Biochemist: The target is the bacterial CRISPR-associated protein Csx3: MQNKIEIDLSNIFKTISCTNAKLSDLDQYIDMVLEQAGEGNEITLTGAAPIWLYLKIAHALHGKAKRLLYSAPGQGISDFEVFNHDPN

The starting binder is a nanobody, numbered sequentially along its chain: QVQLQESGGGLVQAGGSLRLSCAVSGSTLSNYYPGWYRQAPGKQREFVASISRRGRTHYRDSVKGRFTISRDNAKNTVYLQMNSLKPEDTAVYYCNALFTGRTYTTTTEPYWGQGTQVTVSS

Predicted structure:
Amino acid sequence: MQNKIEIDLSNIFKTISCTNAKLSDLDQYIDMVLEQAGEGNEITLTGAAPIWLYLKIAHALHGKAKRLLYSAPGQGISDFEVFNHDPN
Amino acid sequence: QVQLQESGGGLVQAGGSLRLSCAVSGSTLSNYYPGWYRQAPGKQREFVASISRRGRTHYRDSVKGRFTISRDNAKNTVYLQMNSLKPEDTAVYYCNALFTGRTYTTTTEPYWGQGTQVTVSS
Repeated sequence: MQNKIEIDLSNIFKTISCTNAKLSDLDQYIDMVLEQAGEGNEITLTGAAPIWLYLKIAHALHGKAKRLLYSAPGQGISDFEVFNHDPN
Repeated sequence: QVQLQESGGGLVQAGGSLRLSCAVSGSTLSNYYPGWYRQAPGKQREFVASISRRGRTHYRDSVKGRFTISRDNAKNTVYLQMNSLKPEDTAVYYCNALFTGRTYTTTTEPYWGQGTQVTVSS
């Protein structure tokens, strides 16, 4: 059974780095996201966070998540699919 | 209803050791990614150490080799062993816990303790 999990990247980096996201903390951000995401689940990424963090996190999830979506914070846009390893 | 309570702070001479504890109540520690943070007067709070549910640890560079974070899920407690303490380590130390469960939430703030003072005299 797959779970649907939403991960707010602003919560991740603000907790770890206390203010701004720092590239030197990237391994810790990835570790925390992968712990929340588990394996084979549907993951939605959201939150006000730097573009570089989104890119790094999406890359790290590629081998773990079955499906990845993005939810645009405050934009009124429907979630959209970043990747799906089982697109049928 | 989740509460974090730090203990074990105090005054110690440089080179000394302290062990901080963070007791979790109202929930099960195994669902969380805990960490230790510190704040010295006039400075922003800074990361010290964290430990994942699977035991993977991260440390601020300035404390690597001197501090050790651990967790005991059976006792619902997170620890920070601080060795070779320096005056620069003087701060209020806070534990926190970020929920890592698989339930959907729209906004997740970490739970924070009240802090424990660590003072390292030269």

How does it sit?

Structural biologist: Mainly against two target helices. Binder Y33 in CDR1 and several CDR2 residues meet the one carrying Q28, D31, M32 and E35. Framework Y37 lies against target T15 and I16 on the other, and CDR3 reaches both. All structures and binding effects here are computed, with no experimental measurements behind them.

Biochemist: What does H58→N in CDR2 do?

Structural biologist: Predicted binding is about the same. Asparagine keeps the hydrogen bond to target D31 but loses the ring's contact with D27 and Q28. Contacts elsewhere come and go, perhaps balancing out.

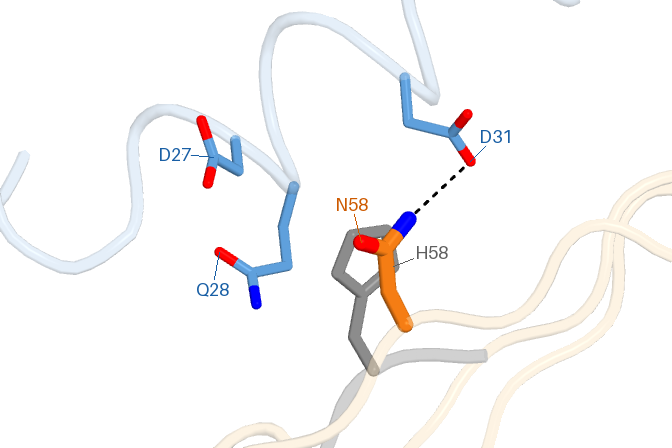
H58→N near target D27, Q28 and D31, with the old side chain gray, the new one orange and target residues blue. Throughout, dashed lines are the polar contacts of just the one model drawn; the description keeps to bonds found in a majority of the models.

Biochemist: And Y104→R in CDR3?

Structural biologist: It comes out level in the prediction. Tyrosine has no steady partner, and arginine only grazes target I5.

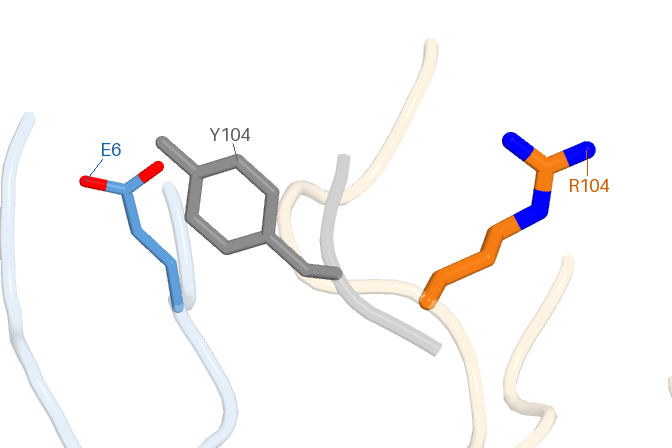
Y104→R, with target E6.

Biochemist: What about reversing a CDR3 charge with E109→R?

Structural biologist: The predicted effect is neutral. Either side chain just brushes target N11, so charge seems to matter little there.

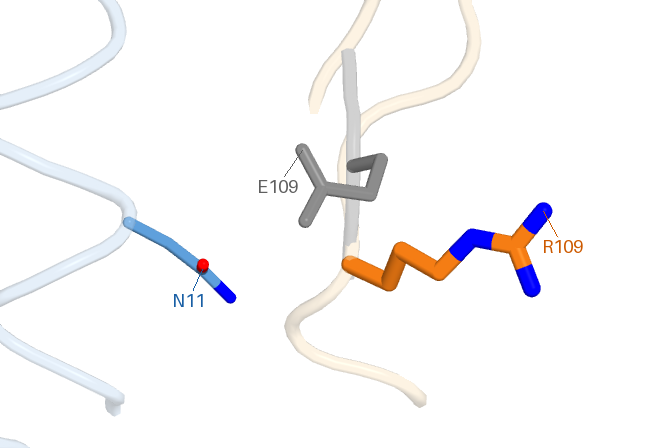
E109→R, with target N11.

Biochemist: R54→S in CDR2?

Structural biologist: Predicted binding hardly moves. Both residues only skim target E35, although binder S50 loses its hydrogen bond to target Q28.

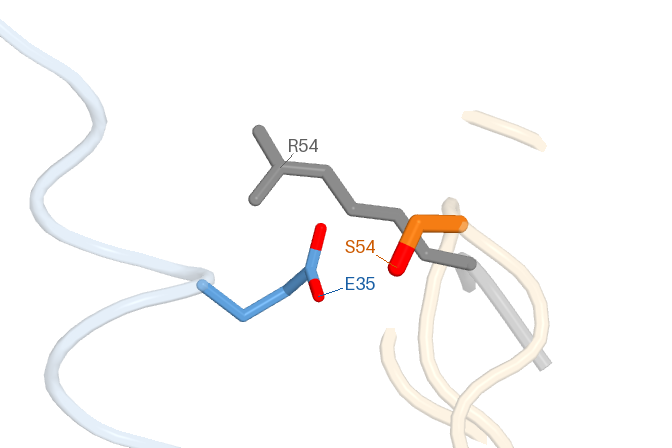
R54→S, with target E35.

Biochemist: How does T108→S in CDR3 fare?

Structural biologist: It ties in the prediction. Threonine's backbone hydrogen-bonds to target N11, whereas serine bonds to the backbone of target D8, apparently an even trade.

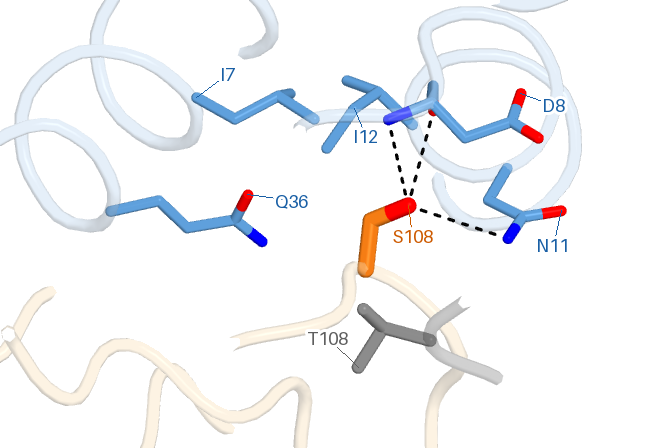
T108→S, with the old binder laid onto the new pose, near target I7, D8, N11, I12 and Q36.

Biochemist: And S50→T in CDR2?

Structural biologist: That mutant is a poorer predicted binder. Serine hydrogen-bonds to target Q28, but with threonine the nanobody cannot be placed reliably. The extra methyl may crowd the site, though no dependable contacts confirm that.

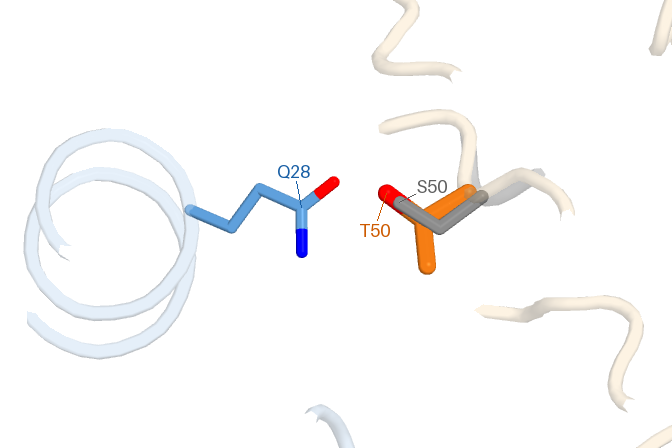
S50→T, with target Q28.

Biochemist: What about R56→Y in CDR2 together with Y104→L?

Structural biologist: The pair is predicted to impair binding, and its placement is uncertain. Binder R56 formed a salt bridge with target D31, while Y104 had no steady contact. Losing the charge pair is a plausible cause, but neither change is tested alone.

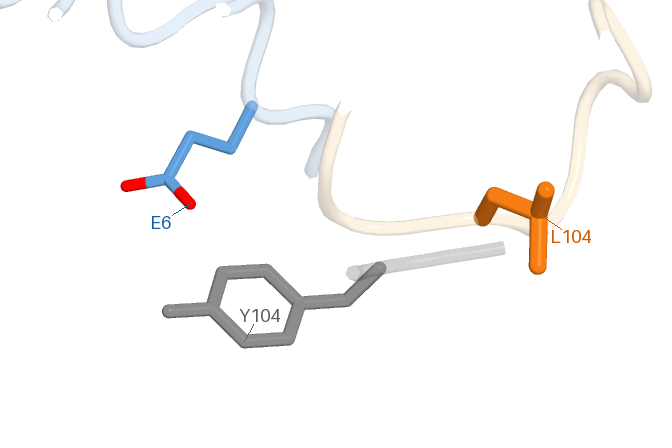
Y104→L, with the mutant laid onto the earlier design's pose, near target E6.

Biochemist: R54→K?

Structural biologist: It makes no real difference to the prediction. Lysine, like arginine, makes only glancing contact with target E35. The starting nanobody remains the best design so far.

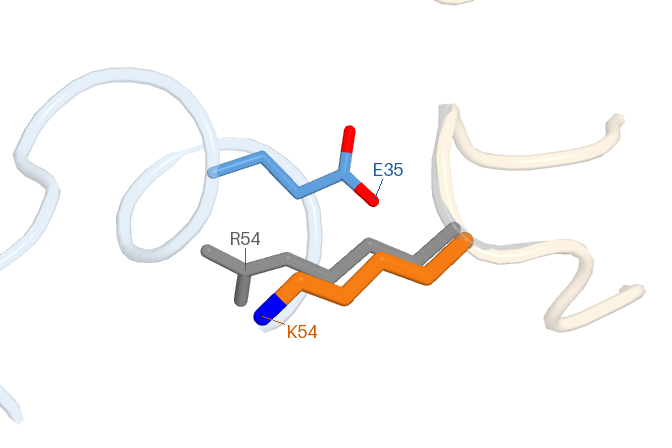
R54→K, with target E35.

Biochemist: What happens with L98→M and Y104→N, both in CDR3?

Structural biologist: This mutant comes out ahead in the prediction and becomes the best design so far. Leucine lay against target M32; methionine also reaches I12 and T15, so its flexible nonpolar chain spans both helices. Binder N104 gains contact with target K4. Either change could contribute, and both carry forward.

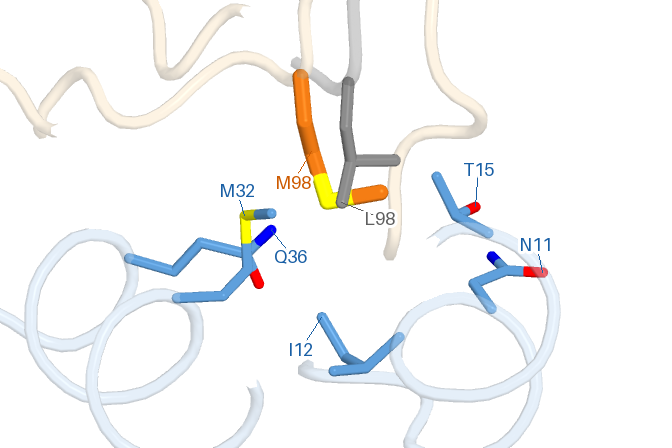
L98→M, with target N11, I12, T15, M32 and Q36.

Biochemist: On that background, what does S52→P do in CDR2?

Structural biologist: Predicted binding holds steady. Proline loses serine's hydrogen bond to target E35 but still rests against it, and binder Q44 picks up target C18. That hydrogen bond seems dispensable here. Serine stays.

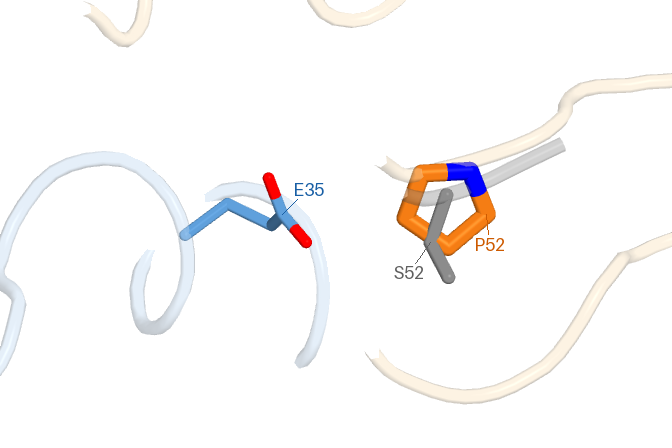
S52→P, with target E35.

Biochemist: And H58→Y?

Structural biologist: It is predicted to improve binding, so the best design so far now includes it. Tyrosine keeps histidine's contacts with target D27 and Q28 and its hydrogen bond to D31, while also lying against D31. Asparagine offered that bond without a gain, which suggests the larger ring is what helps.

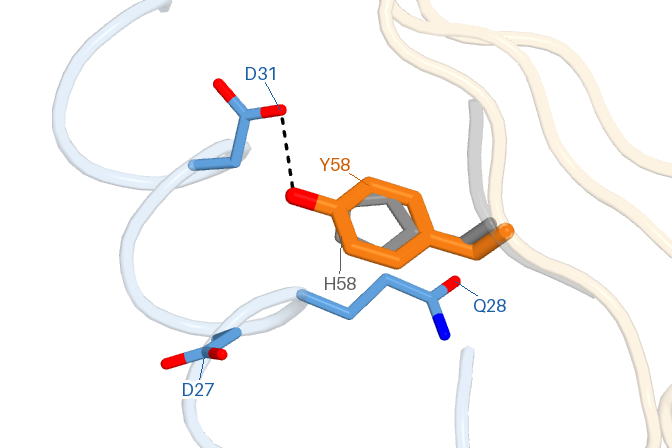
H58→Y, with target D27, Q28 and D31.

Biochemist: How about F99→H with T103→H in CDR3?

Structural biologist: The predicted effect is negative. Position 99 loses its backbone hydrogen bond to target Q36, and position 103 nearly loses touch with target N3. Despite gains elsewhere, binder R54, T100 and P110 also lose contacts. The loop may shift, but the two changes cannot be separated.

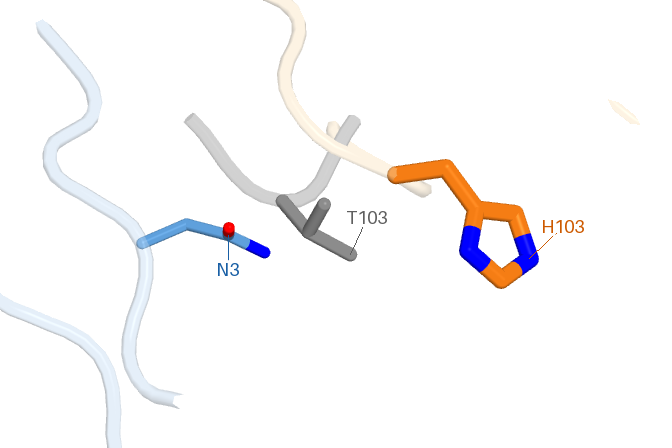
T103→H, with the old binder laid onto the new pose, near target N3.

Biochemist: What does Y33→H do in CDR1?

Structural biologist: It comes out behind in the prediction. Tyrosine covers target D31, M32 and E35. Histidine keeps M32 and hydrogen-bonds to E35, but gives up D31, and binder R54 loses its backbone bond to E35. The smaller ring probably covers too little of the helix.

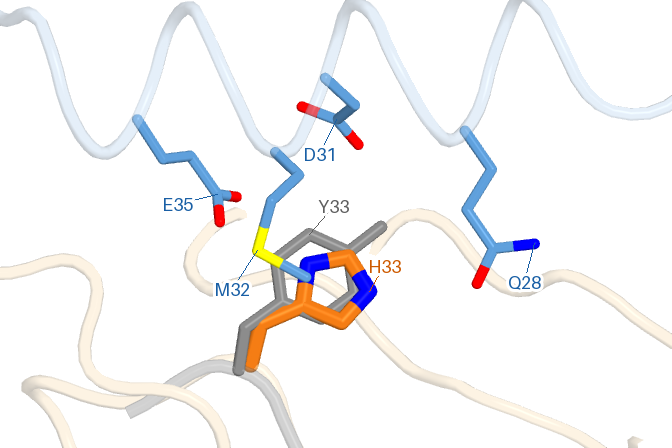
Y33→H, with target Q28, D31, M32 and E35.

Biochemist: S52→R?

Structural biologist: That is a much poorer predicted binder. Arginine trades serine's bond with target E35 for a bond to Q28 and contact with M32. Binder R53 and R54 lose their backbone bonds to E35, and binder Y33 leaves target D31. The long side chain seems to push its neighbors out of place.

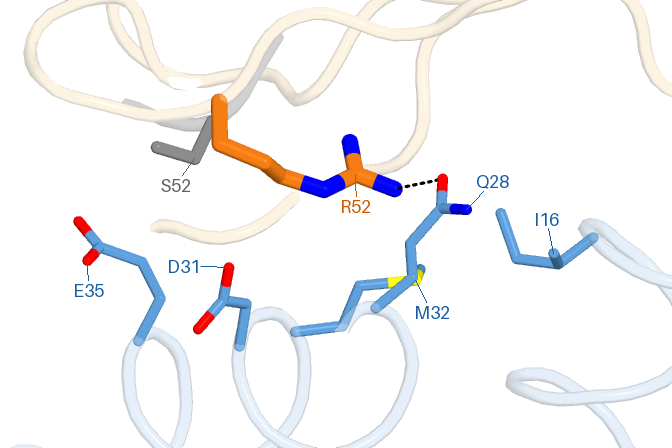
S52→R, with target I16, Q28, D31, M32 and E35.

Biochemist: And S52→T?

Structural biologist: It is predicted to impair binding. Threonine touches target D31 instead of bonding to E35, while binder Y33 loses D31 and binder R54 loses its backbone bond to E35. Since proline was tolerated without serine's bond, the branched shape is a likelier problem.

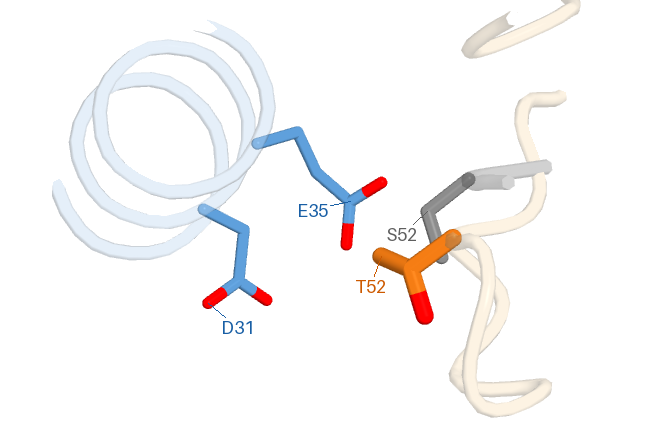
S52→T, with target D31 and E35.

Biochemist: What about Y33→L with S52→G?

Structural biologist: That mutant comes out far behind in the prediction. Leucine keeps target M32 and E35 but misses D31, and glycine scarcely reaches E35. Binder R54, Y58 and T100 lose contacts too. Shrinking both side chains may leave the interface underfilled, though each one's share is unknown.

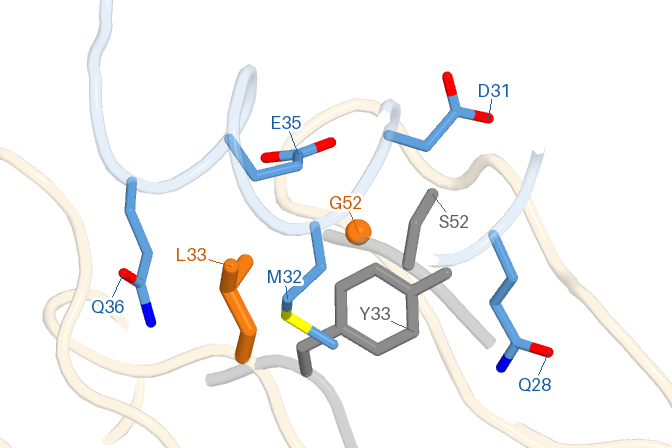
Y33→L and S52→G, with target Q28, D31, M32, E35 and Q36.

Biochemist: And Y33→W?

Structural biologist: It is a better predicted binder, and the change is kept. Tryptophan retains tyrosine's contacts with target D31, M32 and E35 and extends to Q28, although binder Y58 lets go of target D27. Considering histidine's result too, a broad ring appears to suit this helix face.

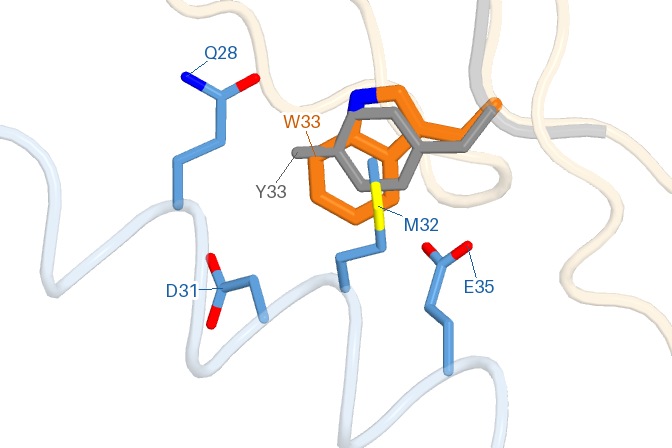
Y33→W, with target Q28, D31, M32 and E35.

Biochemist: Which design is best overall?

Structural biologist: The one combining Y33→W, H58→Y, L98→M and Y104→N. It is a far better predicted binder than the start, and its interface is modelled with confidence.

Its sequence is: QVQLQESGGGLVQAGGSLRLSCAVSGSTLSNYWPGWYRQAPGKQREFVASISRRGRTYYRDSVKGRFTISRDNAKNTVYLQMNSLKPEDTAVYYCNAMFTGRTNTTTTEPYWGQGTQVTVSS

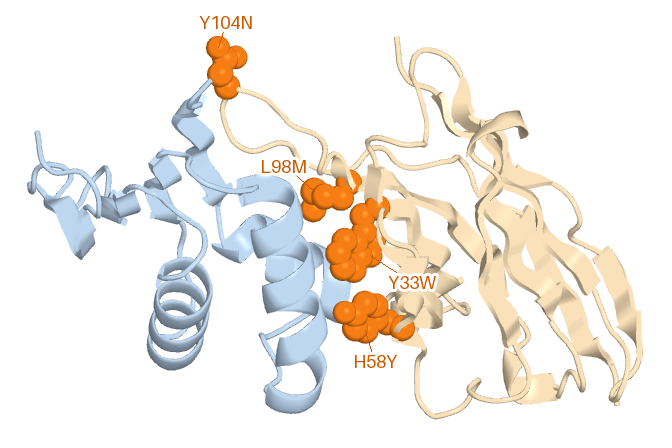
The whole final complex, with the target pale blue, the binder pale orange and side chains that differ from the start as orange spheres.

Biochemist: So what does this target want from a binder?

Structural biologist: The predictions favor broad aromatic cover of the target helix from Q28 to E35: tryptophan at binder position 33, and tyrosine at 58, hydrogen-bonded to target D31. They also favor methionine at 98, against target T15 and M32, with asparagine at 104, though only as a pair. Framework Y37 and F47, never varied, lie against the target's T15 region and Q28 respectively.

Polar contacts surround that core. Binder S50 bonds to target Q28, R56 pairs with target D31, and the backbone of binder F99 bonds to target Q36. Target E35 is held by binder S52, R53, R54 and T100, with R54 forming a salt bridge in the final model.

The predictions argue against a smaller ring at 33, threonine at 50, and threonine or arginine at 52, where serine or proline fits. Replacing R56, or F99 and T103, also looks risky, on the evidence of paired changes only. Single swaps at 54, 104, 108 and 109 did little to predicted binding in the starting design, so the main helix face looks the more promising place to work.